Substitutions in a minibinder against a phage tail assembly protein

The site on this target, a phage tail assembly protein from Gammaproteobacteria, posed a problem of mixed chemistry. Flexible, greasy methionines and leucines lay among amides and charged groups, so a binder had to cover nonpolar surface without stranding polar atoms that would otherwise bond to water.

Target sequence, possibly a single domain: LRKPQAGELRGIKLLDVMQMDVTAYMQLLPRITAPMLTEQQVSALDPADLMKVMNGVQHFFLDADSQTM

Starting binder, 93 residues: SAFTPAEAAALAIAQRLHADAVRIIVRPDPSLREARRLLRRVKRRLRRYLRRGGSNDVILGTFAIAFGYLFKLLRRRGAVSADDRRFYRRIRN

Predicted complex (target, then binder):
């Protein structure tokens, strides 16, 4: 799981990502995973695994904002 | 489902707190009083979860994210306590 850059958020509302909107993550995760998770693979994740991944992405945003700590 | 009923209940609480935190921090002029109140509620609920033996990483992570959003808003405004700073360091482990 890789830290998203601004271009990887293109067409995705930041609020939706922060609110853990699954449709937003189906678009985002293929762009930031290695090996790549397809949208189909994201939709097939067991709910706990999906939430673990979404929590990981949230921490990237929290850590990025911590530059002013 | 991978969650027990007790875990589902705890997750629901954490998810509500996370949603409330996001709603506050995205406002153009967030209320610091509301943010402080919610931060205290997140601390209380996470402490309760831990006292009851809670250890589910997804649930812990959801609480930590909610706390982190509120903490960073309040820190930017000079409105965090020493206890808040200690709590933040602990949850980042």
């Amino acid at each position: 799981l890789r830290k998203p850059q601004a271009g990887e958020l293109r067409g995705i509302k930041l609020l939706d990502v922060m609110q853990m909107d699954v449709t937003a993550y189906m678009q985002l995760l293929p762009r930031i995973t290695a090996p790549m998770l397809t949208e189909q693979q994201v939709s097939a994740l067991d709910p706990a695994d999906l939430m673990k991944v979404m929590n990981g992405v949230q921490h990237f945003f929290l850590d990025a904002d911590s530059q002013t700590m | 489902s991978a969650f027990t009923p007790a875990e589902a209940a705890a997750l629901a609480i954490a998810q509500r707190l996370h949603a409330d935190a996001v709603r506050i921090i995205v406002r153009p002029d967030p209320s610091l009083r509301e943010a402080r109140r919610l931060l205290r509620r997140v601390k209380r609920r996470l402490r309760r979860y831990l006292r009851r033996g809670g250890s589910n990483d997804v649930i812990l992570g959801t609480f930590a994210i909610a706390f982190g959003y509120l903490f960073k808003l309040l820190r930017r405004r000079g409105a965090v306590s020493a206890d808040d700073r200690r709590f933040y360091r602990r949850i980042r482990n």

Nothing was measured in a lab; every structure and every effect described here was computed. The binder met the target through its N-terminal loop and its first and third helices. Each candidate was made from, and compared with, the best design so far, called the working design.

The first candidate carried L11A in helix 1, where the binder's Leu11 had rested against target Met51. What followed for predicted binding was a large enhancement, and this became the working design. Ala11 still reached Met51, while binder Phe3 gained target Pro47 and Met51, and binder Thr62 also met Met51. The smaller side chain probably let its neighbours settle around the methionine.

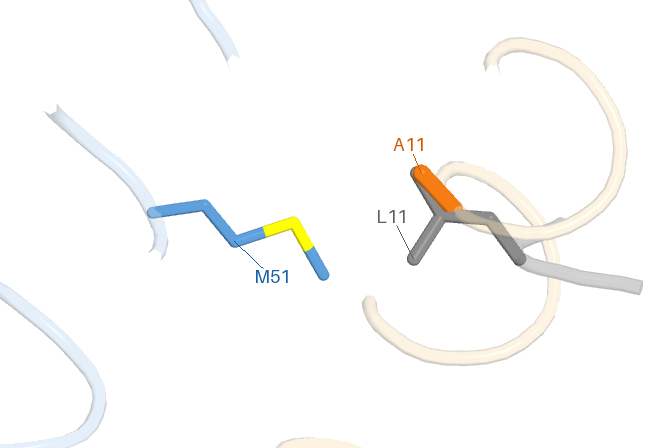
L11A beside target Met51, with the old side chain in gray, the new one in orange and target residues in blue. These views use one predicted model apiece and draw its polar contacts as dashes; the discussion ignores those that don't recur across predictions.

T62I and R76H came together in helix 3. Thr62 had touched target Met51 and hydrogen-bonded to Asn55, and Arg76 had formed a salt bridge with target Asp65. The model marked this as probably a worse binder, and it was dropped. Ile62 kept Met51 but had no hydroxyl for Asn55, and His76 only grazed target Gln67. Binder Phe3 also lost Pro47, and Ala11 lost Met51. Either missing polar bond could have contributed.

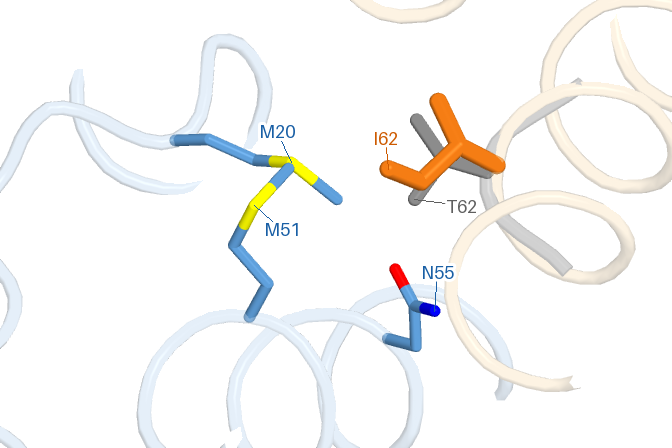
T62I with target Met20, Met51 and Asn55.

Q15K in helix 1 was paired with G61S in helix 3. Gln15 had lain against target Met51, and Gly61 had brushed Asn55. The pair was predicted to leave the interaction about as it was, and was not kept. Lys15 turned to target Met20, Ser61 skimmed Asn55 and His59, and binder Ser1 gained a hydrogen bond to target Asp46. Trading one methionine for another may have been a roughly even exchange.

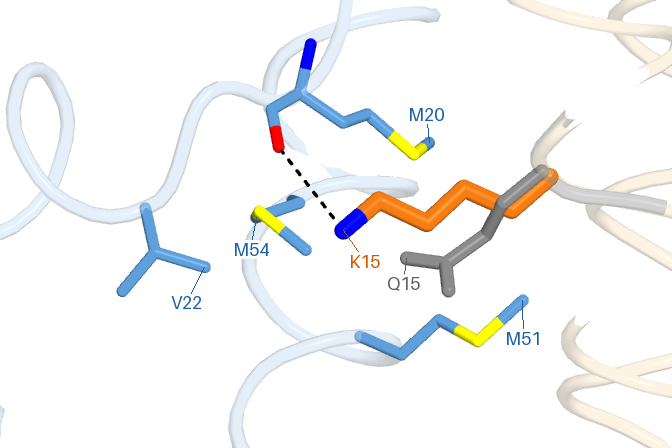
Q15K with target Met20, Val22, Met51 and Met54.

Q15K was next combined with G68A, again removing Gln15 from target Met51 and replacing a helix 3 glycine that had scarcely reached target Leu62. Predicted affinity was higher than the working design's, and both substitutions were carried forward. Lys15 again lay along Met20, and Ala68 now pressed against Leu62. An added methyl group could both fill a gap and steady the helix, making G68A the likelier contributor, although it was never tested alone.

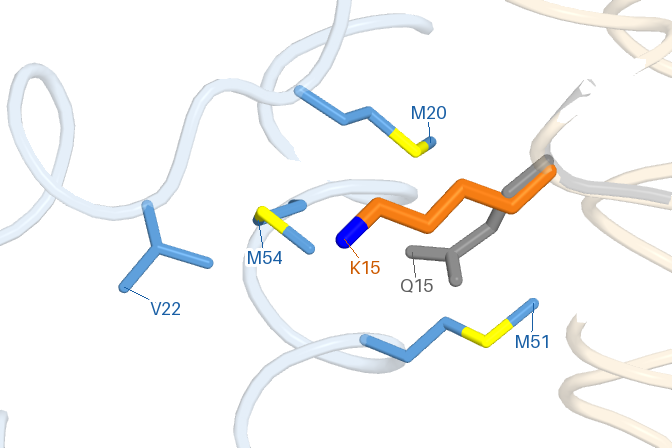
Q15K among target Met20, Val22, Met51 and Met54.

The binder was then changed by L60I, at a helix 3 position with no lasting target contact. The computed result was no net effect, so Leu60 stayed. Ile60 was also out of contact, and the altered branching apparently mattered little there.

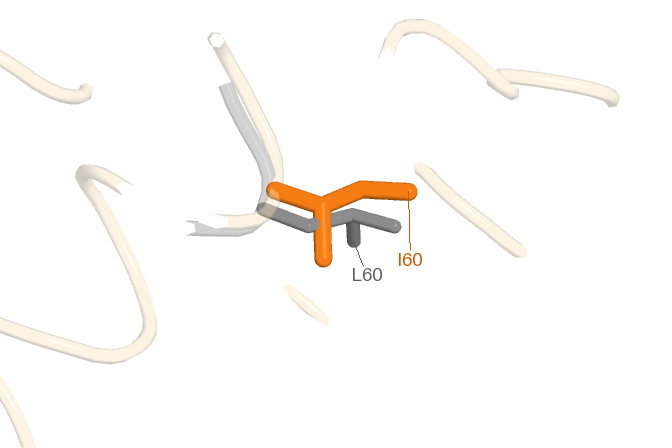
L60I, with no target residue near enough to draw.

D57E lengthened an acidic side chain in helix 3 that had made no consistent contact with the target. The model called it a probably neutral change, and it was set aside. Glu57 kept the charge and likewise found no partner.

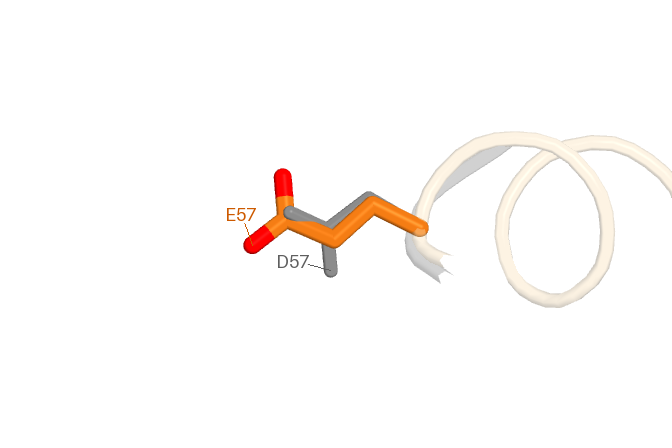
D57E, with no target residue within drawing range.

The next candidate combined K15L, D20E, V58P and G61N. Lys15 had touched target Met20, Asp20 had no regular partner, and Gly61 had grazed Asn55. Val58 had sat against target Met51 and Lys52, its backbone hydrogen-bonded to Asn55. The set was expected to leave binding essentially unchanged, and none of it was kept. Leu15 reached Met20 and Met51, Glu20 stayed clear, Pro58 met Ala48 and Met51 without the backbone bond, and Asn61 leaned on Asn55. Elsewhere, binder Ala19 came against target Gln19, while Thr62 lost Met51 and Ile65 lost His59. Gains and losses may have cancelled.

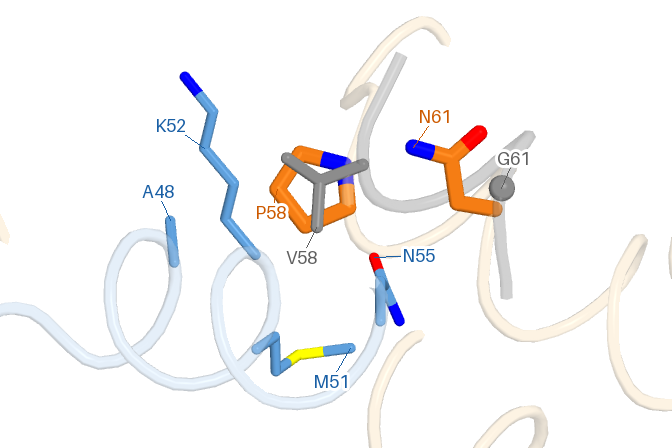
V58P and G61N with target Ala48, Met51, Lys52 and Asn55.

A2P, A9R, A19L and V22I altered the N-terminal loop and helix 1. Ala2 had brushed target Asp46, Ala9 had no steady partner, the Ala19 backbone had hydrogen-bonded to target Gln19, and Val22 had touched Met18 and Gln19. Modelled affinity rose above the working design's, and all four were adopted. Pro2 and Arg9 remained peripheral, Leu19 lay against Gln19, and Ile22 kept the valine's partners. Binder His18 lost its contact with Gln19 and a hydrogen bond to Gln58, and Val26 lost Met18. Fuller nonpolar coverage of Met18 and Gln19 may have outweighed those losses, but this candidate could not apportion credit.

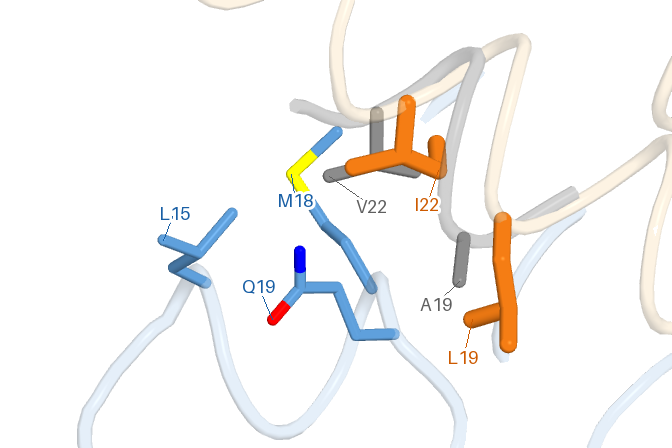
V22I and A19L with target Leu15, Met18 and Gln19.

A11L, L19I, I25V and I65E followed. Ala11 had touched target Met51, Leu19 had covered Gln19, Ile25 had skimmed Met18, and Ile65 in helix 3 had nestled among Asn55, Gln58, His59 and Leu62. The predicted consequence was severe impairment, and the candidate was discarded. The model could not place it reliably, so new contacts were unknown. Burying a carboxylate at position 65 was a plausible cause, as was restoring the leucine already disfavored at position 11.

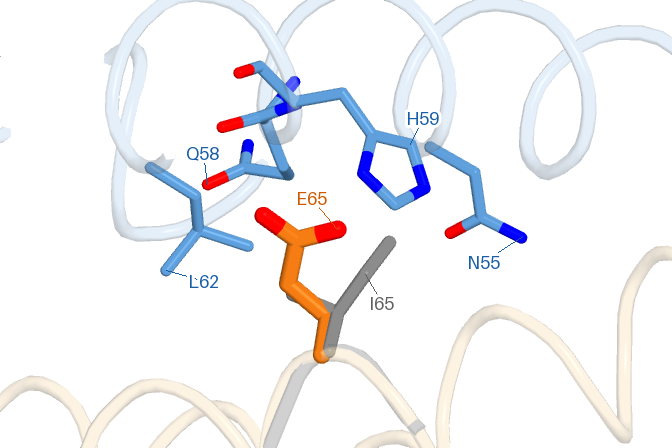
I65E laid onto the earlier design's pose, with target Asn55, Gln58, His59 and Leu62.

I22V alone shortened the binder side chain lying against target Met18 and Gln19. By the model, this was probably a poorer binder, so Ile22 stayed. Val22 kept both partners and binder Val26 regained Met18, so the contacts alone did not explain the drop. Isoleucine's extra carbon presumably gave a snugger fit, which suggested that V22I had contributed to the earlier gain.

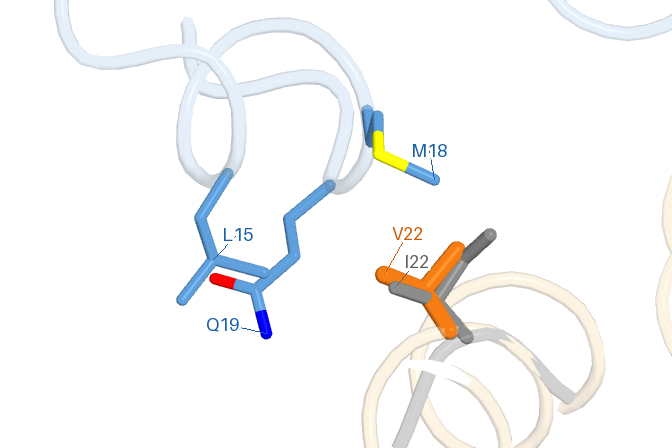
I22V with target Leu15, Met18 and Gln19.

F3M was tried with I25L. Phe3 had lain across target Ala48 and Met51, while Ile25 had only grazed Met18. The pair was predicted to weaken the interaction greatly and was not retained. Met3 held Ala48 but missed Met51, and Leu25 was as marginal as its predecessor. Losing the ring against Met51 seemed the likelier cause, though the two effects were not separated.

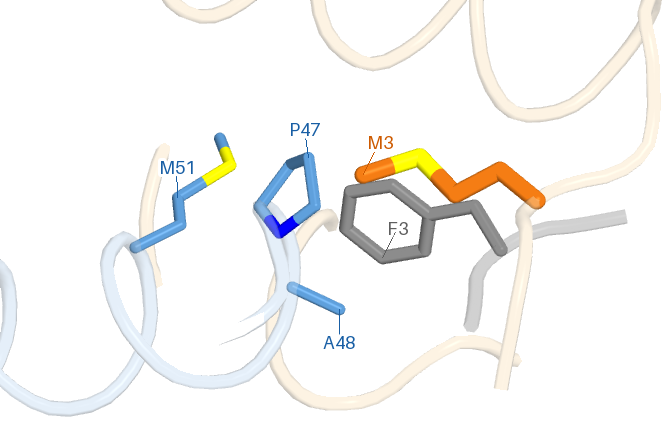
F3M with target Pro47, Ala48 and Met51.

Y69Q replaced a helix 3 tyrosine that had contacted target Met18 and Leu62 and hydrogen-bonded to Gln58. Computed affinity was far lower than the working design's, and Tyr69 stayed. No dependable binding arrangement emerged. Glutamine can hydrogen-bond, but it probably could not match a rigid ring that spanned nonpolar side chains while positioning its hydroxyl.

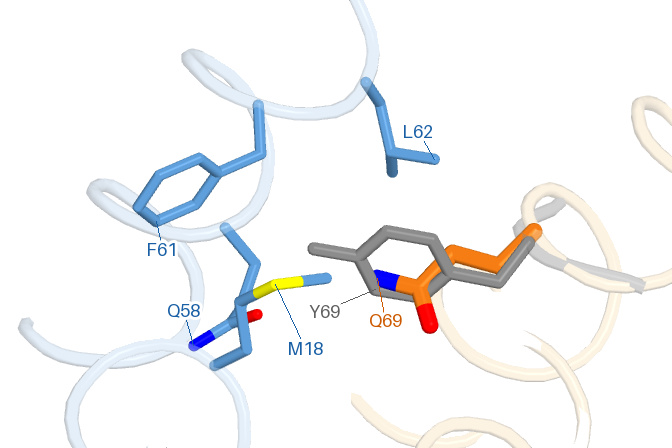
Y69Q laid onto the earlier design's pose, with target Met18, Gln58, Phe61 and Leu62.

The binder was next changed by F3W, H18I, L19E and A68Q. Phe3 had touched target Ala48 and Met51, Leu19 had covered Gln19, and Ala68 had met Leu62. His18 had hydrogen-bonded to the target's Met18 backbone and contacted Met20 and Gln58. Predicted binding was impaired, and the set was dropped. Trp3 added Pro47, Ile18 retained only Met20, Glu19 made a backbone hydrogen bond with Gln19, and Gln68 still met Leu62. Binder Tyr69 exchanged Met18 for Phe61, Lys15 gained Met51, and Ser1 made a backbone bond with Asp46. A looser hold around Met18 may have outweighed these additions.

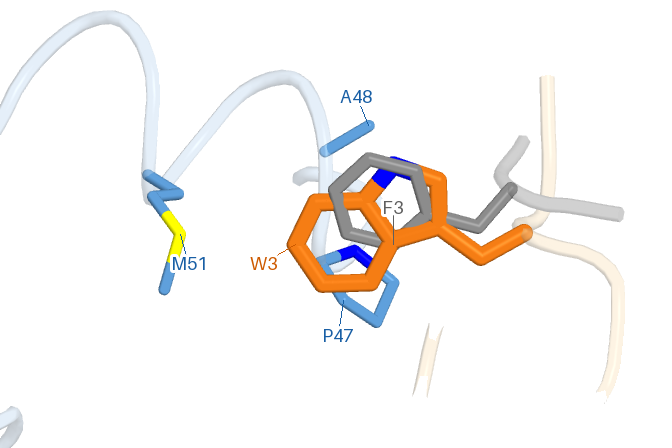
F3W with target Pro47, Ala48 and Met51.

K72F and R75N changed the later part of helix 3. Lys72 had hydrogen-bonded to the target's Leu62 backbone and to Ser66, while Arg75 had no persistent contact. The model indicated a probably much worse binder, which was discarded. Its position on the target was uncertain. Phenylalanine could not supply the lysine's hydrogen bonds, a likely cause, though removing positive charges near target Asp63 and Asp65 may also have mattered.

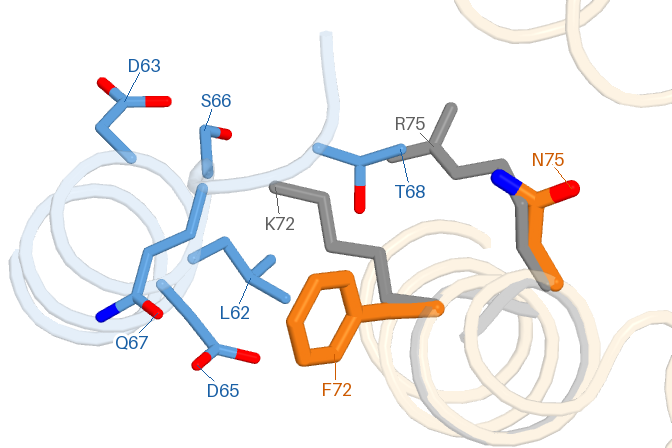
K72F and R75N laid onto the earlier design's pose, with target Leu62, Asp63, Asp65 and Ser66.

H18Y and V58W enlarged a residue in each contacting helix. His18 had bonded to the target's Met18 backbone beside Met20 and Gln58, and Val58 had engaged Met51, Lys52 and Asn55. The pair was expected to weaken the interaction sharply, and neither was kept. The model found no trustworthy placement. Either larger ring might have crowded the interface, and tyrosine may have been unable to reproduce the histidine's hydrogen bond.

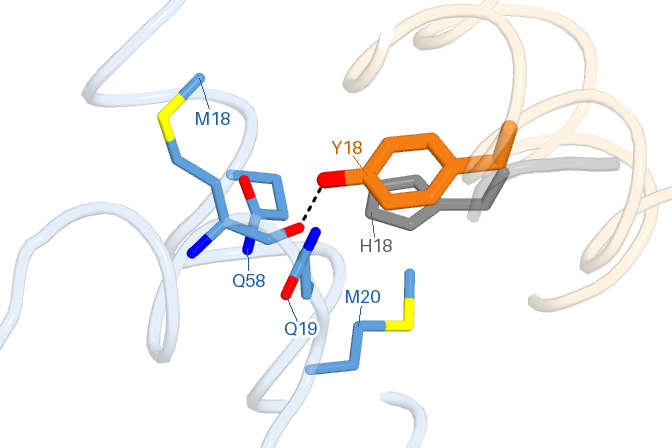
H18Y with target Met18, Gln19, Met20 and Gln58.

F3I alone replaced the loop ring resting on target Ala48 and Met51. Predicted affinity fell far below the working design's, so Phe3 stayed. Ile3 made no lasting target contact, and binder Ala11 lost Met51 as well. Together with the methionine candidate, this suggested that position 3 needed an aromatic ring's reach and flat face, beyond mere hydrophobicity.

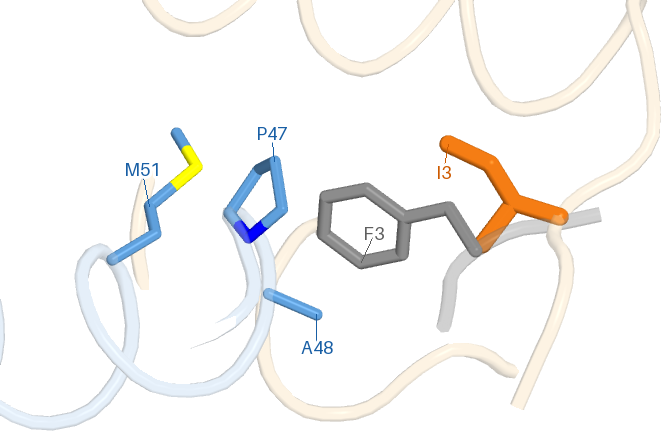
F3I with target Pro47, Ala48 and Met51.

The best design overall carried A2P, A9R, L11A, Q15K, A19L, V22I and G68A. It was predicted to bind far better than the start, with a confidently modelled interface.

Final sequence: SPFTPAEARAAAIAKRLHLDAIRIIVRPDPSLREARRLLRRVKRRLRRYLRRGGSNDVILGTFAIAFAYLFKLLRRRGAVSADDRRFYRRIRN

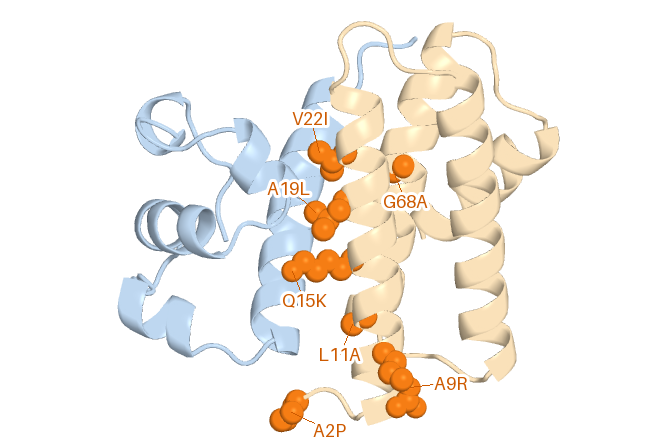
The final complex, with the target pale blue, the binder pale orange and side chains that differ from the start as orange spheres.

The predictions favored a close nonpolar fit at two patches. Around target Ala48 and Met51, they favored an aromatic ring at binder position 3 and a small residue at 11, alongside Val58 and Thr62. Across target Met18, Gln19 and Leu62, they favored Ile22 and Tyr69 and, on evidence from combined substitutions only, Leu19, Ile65 and Ala68.

The preferred designs also kept polar partners, though none of these was tested singly: binder His18 for the target's Met18 backbone, Thr62 for Asn55, Lys72 for the Leu62 backbone and Ser66, and Arg76 for Asp65. The clearest things to avoid were leucine at 11, valine at 22, and loss of the ring at 3 or 69. Charge at 65 and large rings at 18, 58 or 72 were suspect, while conservative changes at 57 and 60 made little predicted difference.